Biochemist: The target is a cytidine deaminase from the Terrabacteria group, and the sequence may be only one domain of it. The starting binder is a minibinder of 63 residues, and it serves as the first template.
Target sequence: MLKAHLERAYAPYSGFPVVAMVEAEGESFLGVNVENASFPLSQCAERNAVAAMVLSGKRRIDRVHIYSPKGPIPPCGGCRQVLFEFGSSGTEVVMHGPEGYVVRTLGELLPLGFRL
Starting binder sequence: ASIITIISTIVVSLLWLPPTKKTIKILKKINKILKKILKKTTNKTIRTSLKTTIKTIEKSLKA

The predicted pose of the binder on its target:
Amino acid sequence: MLKAHLERAYAPYSGFPVVAMVEAEGESFLGVNVENASFPLSQCAERNAVAAMVLSGKRRIDRVHIYSPKGPIPPCGGCRQVLFEFGSSGTEVVMHGPEGYVVRTLGELLPLGFRL
Amino acid sequence: ASIITIISTIVVSLLWLPPTKKTIKILKKINKILKKILKKTTNKTIRTSLKTTIKTIEKSLKA
Repeated sequence: MLKAHLERAYAPYSGFPVVAMVEAEGESFLGVNVENASFPLSQCAERNAVAAMVLSGKRRIDRVHIYSPKGPIPPCGGCRQVLFEFGSSGTEVVMHGPEGYVVRTLGELLPLGFRL
Repeated sequence: ASIITIISTIVVSLLWLPPTKKTIKILKKINKILKKILKKTTNKTIRTSLKTTIKTIEKSLKA
């Protein structure tokens, strides 16, 4: 069911689609990665899920699920900070793959995350 | 991992599977159980997680 959303990702350069699901304040929000020919402009699935969450008016991440055909694979460093903006050190991130999953908190993934 | 994260993870792992007759039946049974638990639970954090999981199942079954 969620696996079908991998086909909605735009990953022609890596061939590596990812689906993220952000749980926020009683709802869930999906994102897929959107690659760009200029690789630094590629947008990760987690960031796109956060954008959908914010557009809906939600601001608190309660849990994150990340799905990859090569998973469990952690979010990149930049996406850890994007999640941390709306989560906390205790926010759990579930990294799924075809054969299992790994759970870590944002505090484990991004010690001393940036706050103003 | 918290108990509510374990529940969410199990549901999401099932939602990853192909939508077979068996998988859909299991998800419908789980959703009924989660709704019963939601009626008995007063903790705000657990209720929010249960509501999210229930809504996620229902969205996935409609697609």
What does the site look like, and how far can we trust what we say about it?

Structural biologist: Every structure and every effect on binding here comes from computation; none has been measured at the bench. In the model, the binder's helix 1 lies across a mixed surface. Near its start are the target's Arg63 and Glu92, a charged pair. Further along come Val94, His96 and Tyr101, then a greasier patch around Leu2, Lys3 and Tyr67. The target's first residue, Met1, meets the loop after helix 1 and also helix 2. Helix 3 covers a stretch rich in acid, from Met21 and Glu23 through Gly26 and Glu27 to Ser28.

Biochemist: If the binder carried p.Ile4Trp and p.Lys55Asn together, one in helix 1 and one in helix 3, would its binding to the target get stronger?

Structural biologist: Yes, it is predicted to get stronger, so both changes enter the template. Lys55 makes a salt bridge with the target's Glu27. Asn55 gives that up, and its side chain hydrogen-bonds to the backbone of Gly26 instead. The binder's Lys59 also gains a hydrogen bond to the backbone of Ser28. Residue 4 only grazes Arg63, as isoleucine or as tryptophan. A short polar side chain probably suits the Gly26 backbone, but the two changes came together, so neither can claim the gain.

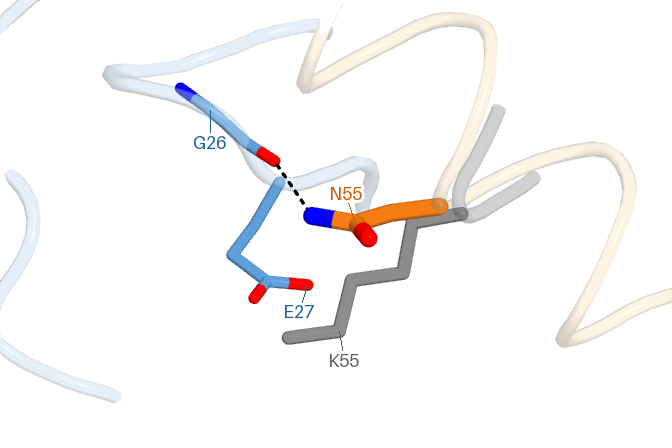
Close-up of p.Lys55Asn, with the old side chain in gray, the new one in orange and the target's Gly26 and Glu27 in blue. Each close-up shows one of several predicted models, with close polar atoms joined by dashes; only those that persist from model to model count as bonds in the text.

Biochemist: Verdict on p.Thr5Asn, near the start of helix 1?

Structural biologist: Detrimental, by a wide margin in the predictions, so the template stays as it was. Thr5 hydrogen-bonds to the target's Arg63 and Glu92 and rests against both. With Asn5 the model no longer places the binder reliably, so there are no new contacts to read. Asparagine is polar too, so lost polarity is not the answer. Its different size and shape may be what fails to fit.

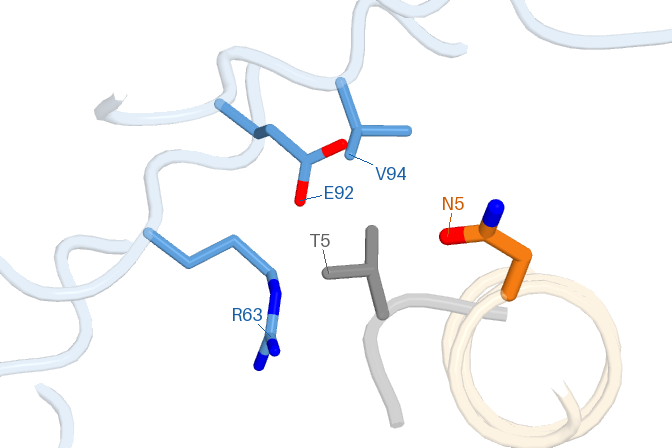
Close-up of p.Thr5Asn, laid onto the earlier design's pose, with the target's Arg63, Glu92 and Val94.

Biochemist: When you have a moment, I would like to know how the p.Leu17Glu variant compares with the template in its affinity for the target. That residue is in the loop after helix 1.

Structural biologist: It is predicted to outperform the template, and Glu17 is carried forward. Residue 17 holds the target's Met1 through a backbone-to-backbone hydrogen bond, which survives the change. Neither side chain has a listed contact with the target, so a charged group may simply be more at home here than a greasy one. Elsewhere, the binder's Ala1 now meets Val103, the Ser2 side chain bonds to Glu92, and Thr9 reaches His96. In exchange, Leu15 loses its backbone bond with Met1, and Leu27 loses its packing there.

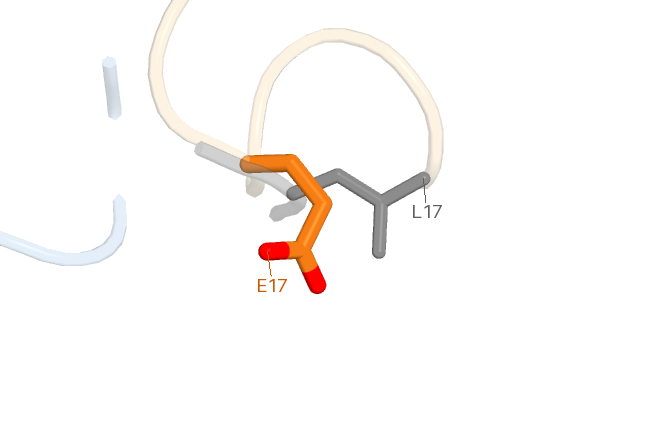
Close-up of p.Leu17Glu; no target residue is close enough to be drawn.

Biochemist: Does p.Ser8Asp with p.Trp16Gln improve binding, or is it a liability? Both residues are in helix 1.

Structural biologist: It's a liability, and a large one as modelled; the template keeps Ser8 and Trp16. Ser8 hydrogen-bonds to the target's Glu23 and His65 and lies against Arg63. Trp16 covers Leu2, Lys3, Leu6, Val19 and Tyr67, with hydrogen bonds to Lys3 and Tyr67. The mutant has no reliable pose. Glutamine cannot offer tryptophan's broad aromatic surface, which is a likely part of the trouble, but this mutant alone cannot divide the blame.

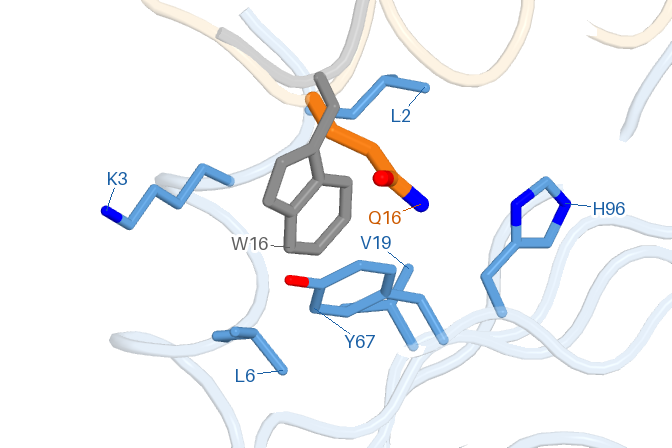
Close-up of p.Trp16Gln, laid onto the earlier design's pose, with the target's Leu2, Lys3, Leu6, Val19, Tyr67 and His96.

Biochemist: Is p.Thr9Val, in the middle of helix 1, an upgrade over the template for binding?

Structural biologist: No, it's predicted to be a downgrade, and Thr9 stays. Thr9 touches the target's Val94, His96 and Tyr101; Val9 keeps the first and last but loses His96. The binder's Ala1 also leaves Val103, and Ser2 drops both its hydrogen bonds to Glu92. Contacts with Met1 by Leu15 and Leu27 appear, without rescuing the mutant. Valine is close to threonine in size but lacks its hydroxyl, so the loss of polarity may matter beside His96.

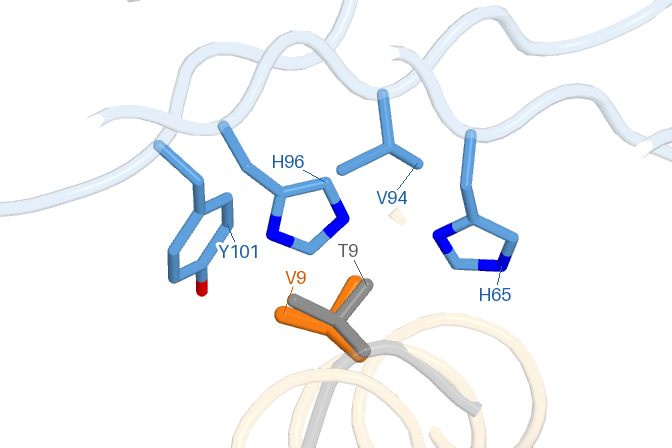
Close-up of p.Thr9Val, with the target's His65, Val94, His96 and Tyr101.

Biochemist: If the binder carried p.Thr9Ile and p.Leu27Ile, the second being in helix 2, would its binding to the target get stronger?

Structural biologist: No, it would weaken instead, and by a lot, according to the predictions. Neither change is kept. Ile9, like Val9, holds on to the target's Val94 and Tyr101 but not His96. Leu27 has only a marginal touch on Met1, and Ile27 has no steady contact at all. The Ala1 and Ser2 contacts vanish again. Another greasy residue at 9 fits the idea that polarity helps there, though the change at 27 may share the blame.

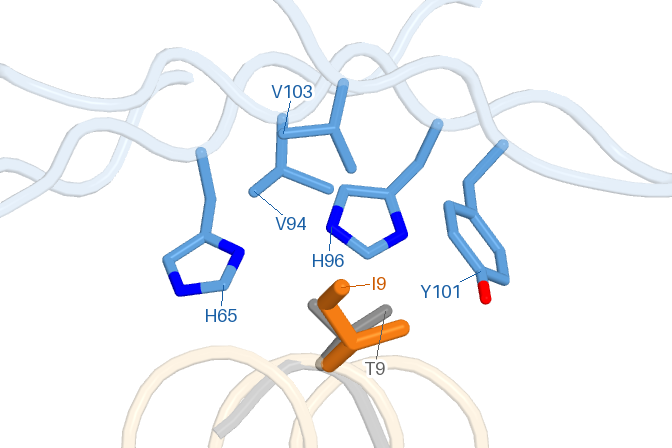
Close-up of p.Thr9Ile, with the target's His65, Val94, His96, Tyr101 and Val103.

Biochemist: Verdict on p.Ala1Val, at the very start of the chain?

Structural biologist: Neutral, as far as the predictions can tell, so the template keeps Ala1. Both alanine and valine pack on the target's Val103, one small greasy side chain replacing another. Yet the neighboring Ser2 loses both its backbone and its side-chain hydrogen bonds to Glu92. Those bonds therefore seem to count for little on their own, and their loss in other mutants is a weak explanation for a large drop.

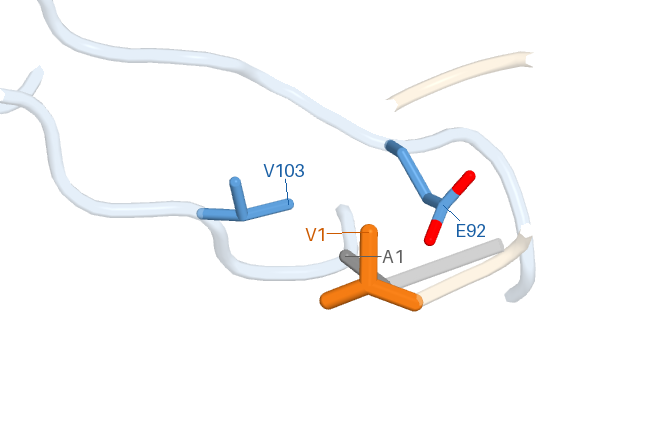
Close-up of p.Ala1Val, with the target's Glu92 and Val103.

Biochemist: When you have a moment, I would like to know how the p.Trp16Asp variant compares with the template in its affinity for the target.

Structural biologist: It is predicted to fall far short of the template, which keeps Trp16. This time the residue is changed alone, so the loss belongs to it. Trp16 spans the target's Leu2, Lys3, Leu6, Val19 and Tyr67; with Asp16 the model finds no dependable pose. A small, charged side chain probably cannot replace a large aromatic one on so greasy a patch.

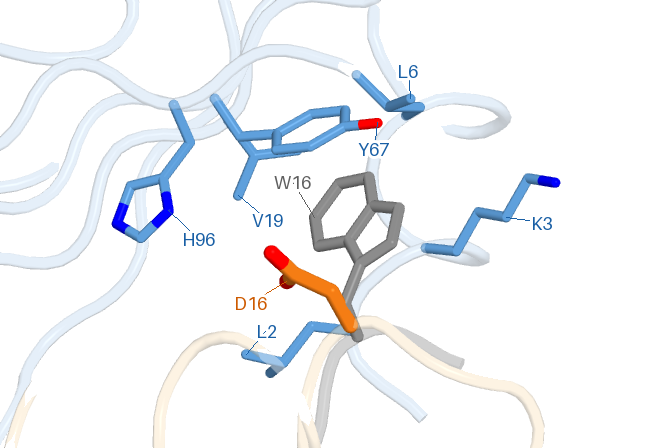
Close-up of p.Trp16Asp, laid onto the earlier design's pose, with the target's Leu2, Lys3, Leu6, Val19, Tyr67 and His96.

Biochemist: Does p.Thr52Phe with p.Thr56Tyr, both in helix 3, improve binding, or is it a liability?

Structural biologist: It's a liability, again a large one in the predictions, and both threonines remain. Thr52 touches the target's Glu23, Gly26 and Glu27, and its side chain hydrogen-bonds to Gly26's backbone. Phe52 shifts to Met21, Glu23 and Ser28 and cannot make that bond. Tyr56 still meets Met21 but loses the hydrogen bond Thr56 made to Ser28. New contacts by Leu15, Glu17 and Thr48 do not compensate. The bulk of the two rings may be too much here, though their shares cannot be separated.

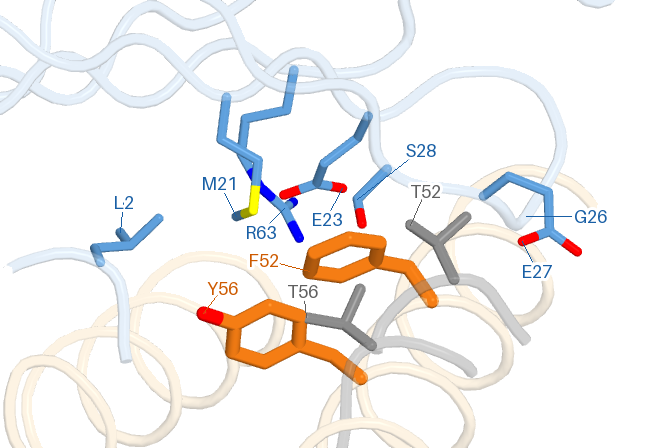
Close-up of p.Thr52Phe and p.Thr56Tyr, with the target's Leu2, Met21, Glu23, Gly26, Glu27, Ser28 and Arg63.

Biochemist: Is p.Pro18Ala, in the loop after helix 1, an upgrade over the template for binding?

Structural biologist: No, it's a sideways move by prediction, and Pro18 stays. Proline and alanine alike make only slight contact with the target's Met1. The Ser2 side chain loses its hydrogen bond to Glu92, again at no clear cost. With so little contact at 18 to begin with, a small side chain probably has little to disturb.

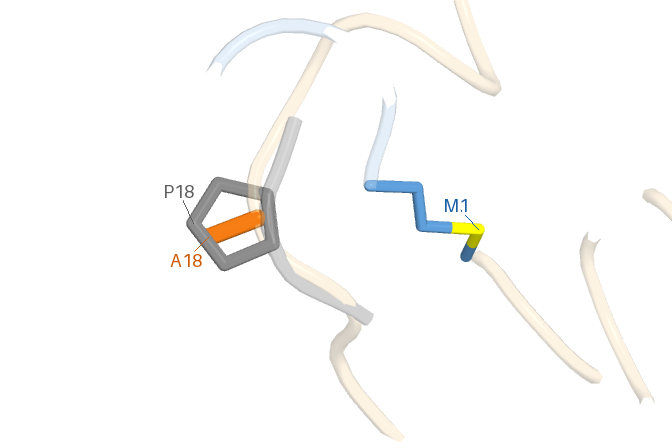
Close-up of p.Pro18Ala, with the target's Met1.

Biochemist: If the binder carried p.Leu15Phe and p.Pro18Ser, would its binding to the target get stronger?

Structural biologist: No, the predictions have it weakening sharply, and the template is unchanged. Leu15, near the end of helix 1, packs on the target's Leu2 and shares a backbone-to-backbone hydrogen bond with it. The mutant has no trustworthy pose. Phenylalanine is greasy as well, so its extra bulk is the likelier problem, but Ser18 came along and its part is unknown.

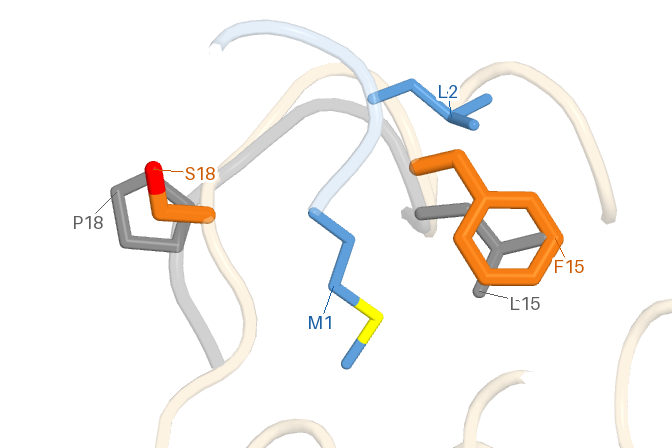
Close-up of p.Leu15Phe and p.Pro18Ser, laid onto the earlier design's pose, with the target's Met1 and Leu2.

Biochemist: Verdict on p.Glu17Gln combined with p.Thr56Asp?

Structural biologist: Detrimental, and heavily so in the model; Glu17 and Thr56 both stay. Glu17 offers the target's Met1 a backbone hydrogen bond, while Thr56 packs on Met21 and hydrogen-bonds to Ser28. None of this can be traced in the mutant, whose pose is unreliable. Asp56 would bring negative charge to a stretch that already holds Glu23 and Glu27, a plausible source of repulsion. Still, the pair was changed together, so the cause is open.

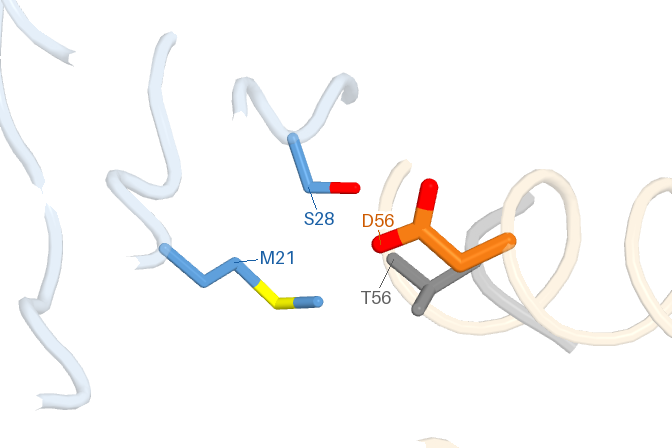
Close-up of p.Thr56Asp, laid onto the earlier design's pose, with the target's Met21 and Ser28.

Biochemist: When you have a moment, I would like to know how the p.Leu27Phe variant compares with the template in its affinity for the target.

Structural biologist: It falls far short of the template in the predictions, so Leu27 remains. The contacts do not explain why. Phe27 packs on the target's Met1, where Leu27 hardly reaches, and Val12, Leu15 and Trp16 each pick up a contact too. What goes missing is Ala1 on Val103 and Ser2's bonds to Glu92, and losing the latter cost p.Ala1Val nothing clear. More contact is not always better predicted binding.

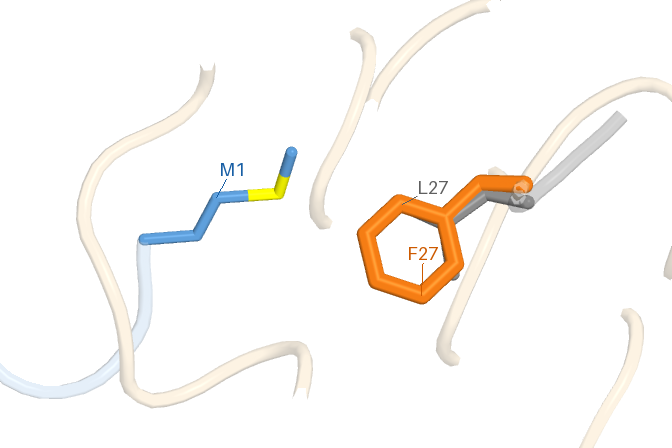
Close-up of p.Leu27Phe, with the target's Met1.

Biochemist: Does p.Pro19Tyr, at the end of that same loop, improve binding, or is it a liability?

Structural biologist: It's a liability, with a large predicted loss, and Pro19 is retained. Pro19 packs on the target's Met1. Tyr19 leaves the model without a convincing pose. Tyrosine is much larger than proline, so crowding around Met1 is a reasonable guess.

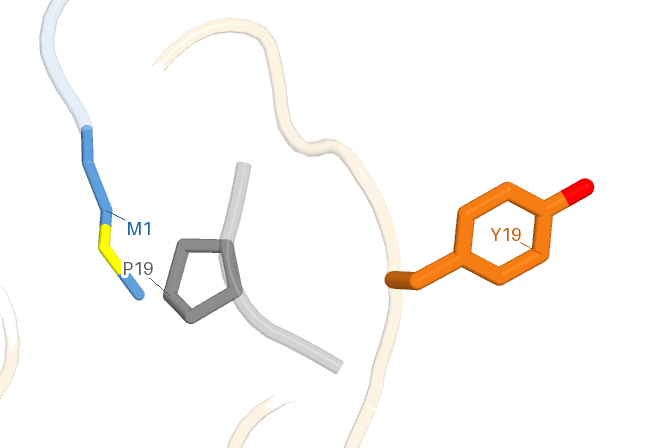
Close-up of p.Pro19Tyr, laid onto the earlier design's pose, with the target's Met1.

Biochemist: Is p.Leu15Glu with p.Glu17Asp an upgrade over the template for binding?

Structural biologist: No, it's a steep downgrade as predicted, and neither change is adopted. Leu15 has its packing and backbone bond on the target's Leu2, and Glu17 its backbone bond with Met1. The mutant's pose is too uncertain to show what replaces them. A charge at 15 probably sits badly against greasy Leu2. Asp17 keeps the charge of Glu17 on a shorter side chain, and its own effect is not isolated.

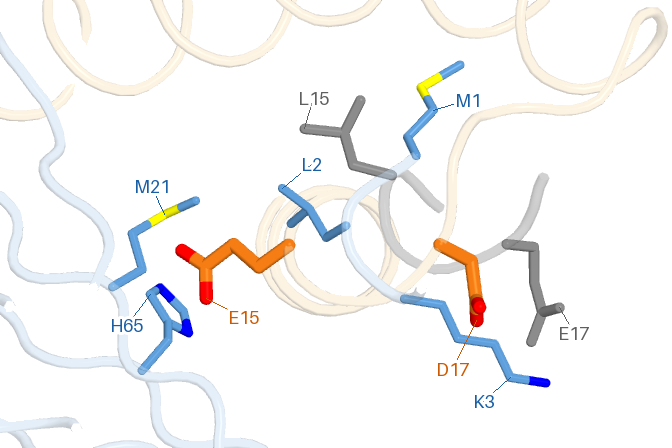
Close-up of p.Leu15Glu and p.Glu17Asp, laid onto the earlier design's pose, with the target's Met1, Leu2, Lys3, Met21 and His65.

Biochemist: If the binder carried p.Glu17Met, would its binding to the target get stronger?

Structural biologist: No, it is expected to weaken instead, plainly though not drastically. Glu17 stays. Met17 keeps the backbone hydrogen bond with the target's Met1, and Leu15 gains one as well. However, Ser2's side chain lets go of Glu92, and Trp16 loses its backbone bond with Lys3. A greasy side chain again looks less suitable than glutamate at 17, in line with the gain from p.Leu17Glu.

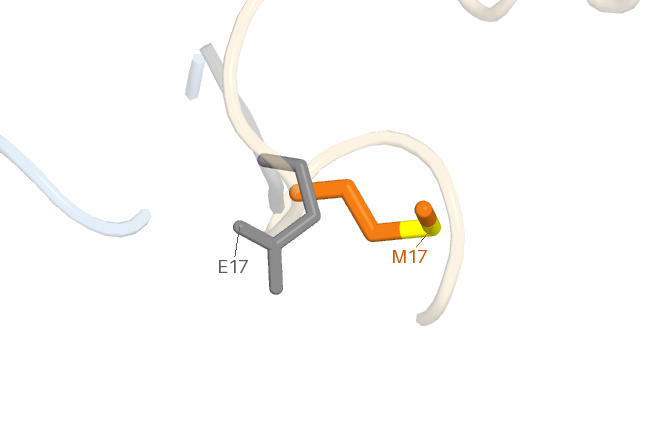
Close-up of p.Glu17Met; no target residue is close enough to be drawn.

Biochemist: Verdict on p.Leu15Lys with p.Lys51Glu, the latter in helix 3?

Structural biologist: Detrimental, with a large predicted loss, so the template does not move. Leu15's packing on the target's Leu2 has no readable counterpart in the mutant, which lacks a reliable pose. Lys51 merely brushes Gly26. Lysine at 15 again puts charge where a greasy side chain was, probably a poor exchange, but Glu51 may contribute.

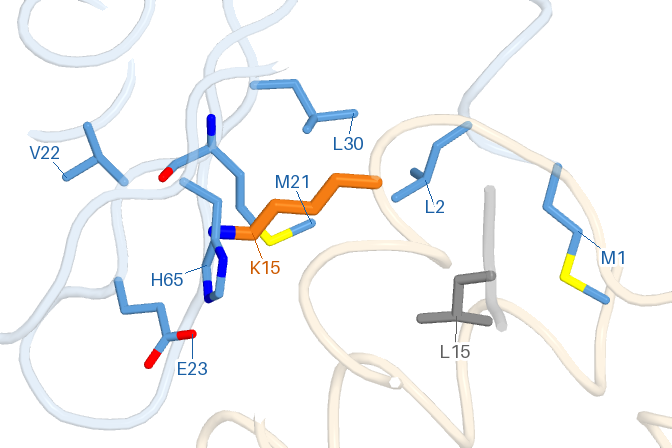
Close-up of p.Leu15Lys, laid onto the earlier design's pose, with the target's Met1, Leu2, Met21, Val22, Glu23, Leu30 and His65.

Biochemist: When you have a moment, I would like to know how the p.Trp4Thr variant compares with the template in its affinity for the target.

Structural biologist: It is predicted to outperform the template, and Thr4 is carried forward. Trp4 scarcely meets the target's Arg63, whereas Thr4 hydrogen-bonds to it. A small polar side chain is probably a better partner for that charged residue than a large, mostly greasy one. Leu15 also gains a backbone bond with Met1, and Leu27 packs there.

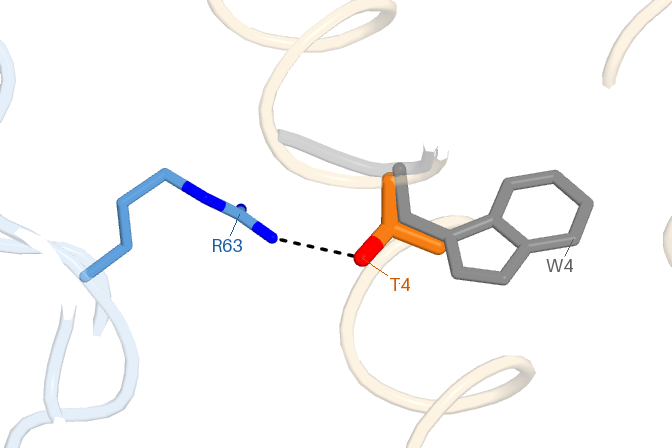
Close-up of p.Trp4Thr, with the target's Arg63.

Biochemist: Where does that leave the binder?

Structural biologist: This last mutant is the best of all, predicted to bind far better than the starting design, with a confidently modelled interface. It differs from the start by p.Ile4Thr, p.Leu17Glu and p.Lys55Asn.
Final binder sequence: ASITTIISTIVVSLLWEPPTKKTIKILKKINKILKKILKKTTNKTIRTSLKTTINTIEKSLKA

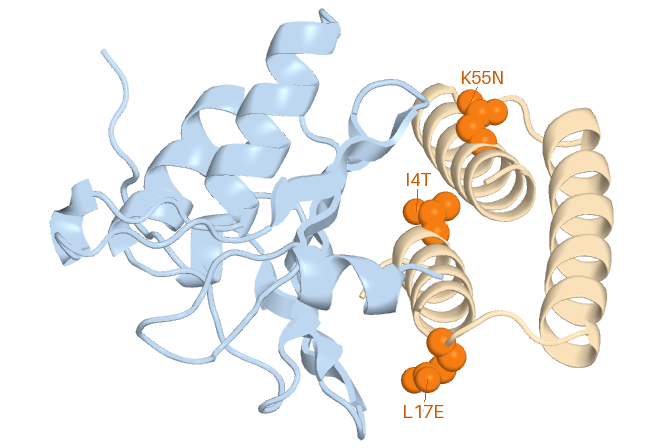
The whole final complex, with the target in pale blue, the binder in pale orange and the side chains that differ from the start as orange spheres.

Biochemist: So what does this target want from a binder?

Structural biologist: The predictions favor one large aromatic anchor, Trp16, over the target's Leu2, Lys3, Leu6, Val19 and Tyr67. Aspartate alone there is very costly, and glutamine fares no better in company with Asp8. Near Arg63 and Glu92, they favor small polar side chains: threonine at 4 rather than tryptophan, and threonine at 5 rather than asparagine. Thr9 also looks worth keeping, since valine alone weakens binding and isoleucine does poorly alongside a second change.

Around Met1 and Leu2, leucine seems the choice at 15. Phenylalanine, glutamate and lysine all go with large losses, though each came with another change. Position 17 favors glutamate over leucine or methionine; glutamine and aspartate were never tried alone. Pro19 and Leu27 are best not swapped for big aromatics, while 1 and 18 tolerate a small change.

Along helix 3, small polar residues facing Gly26 and Ser28 look right: Thr52, Asn55 and Thr56. Bulky rings at 52 and 56, or an acid at 56, are best avoided, with the caution that these too were tested only in combination. The gain with Asn55 likewise arrived with a second change. Finally, the predictions favor judging a mutant by more than its number of contacts, as p.Leu27Phe shows.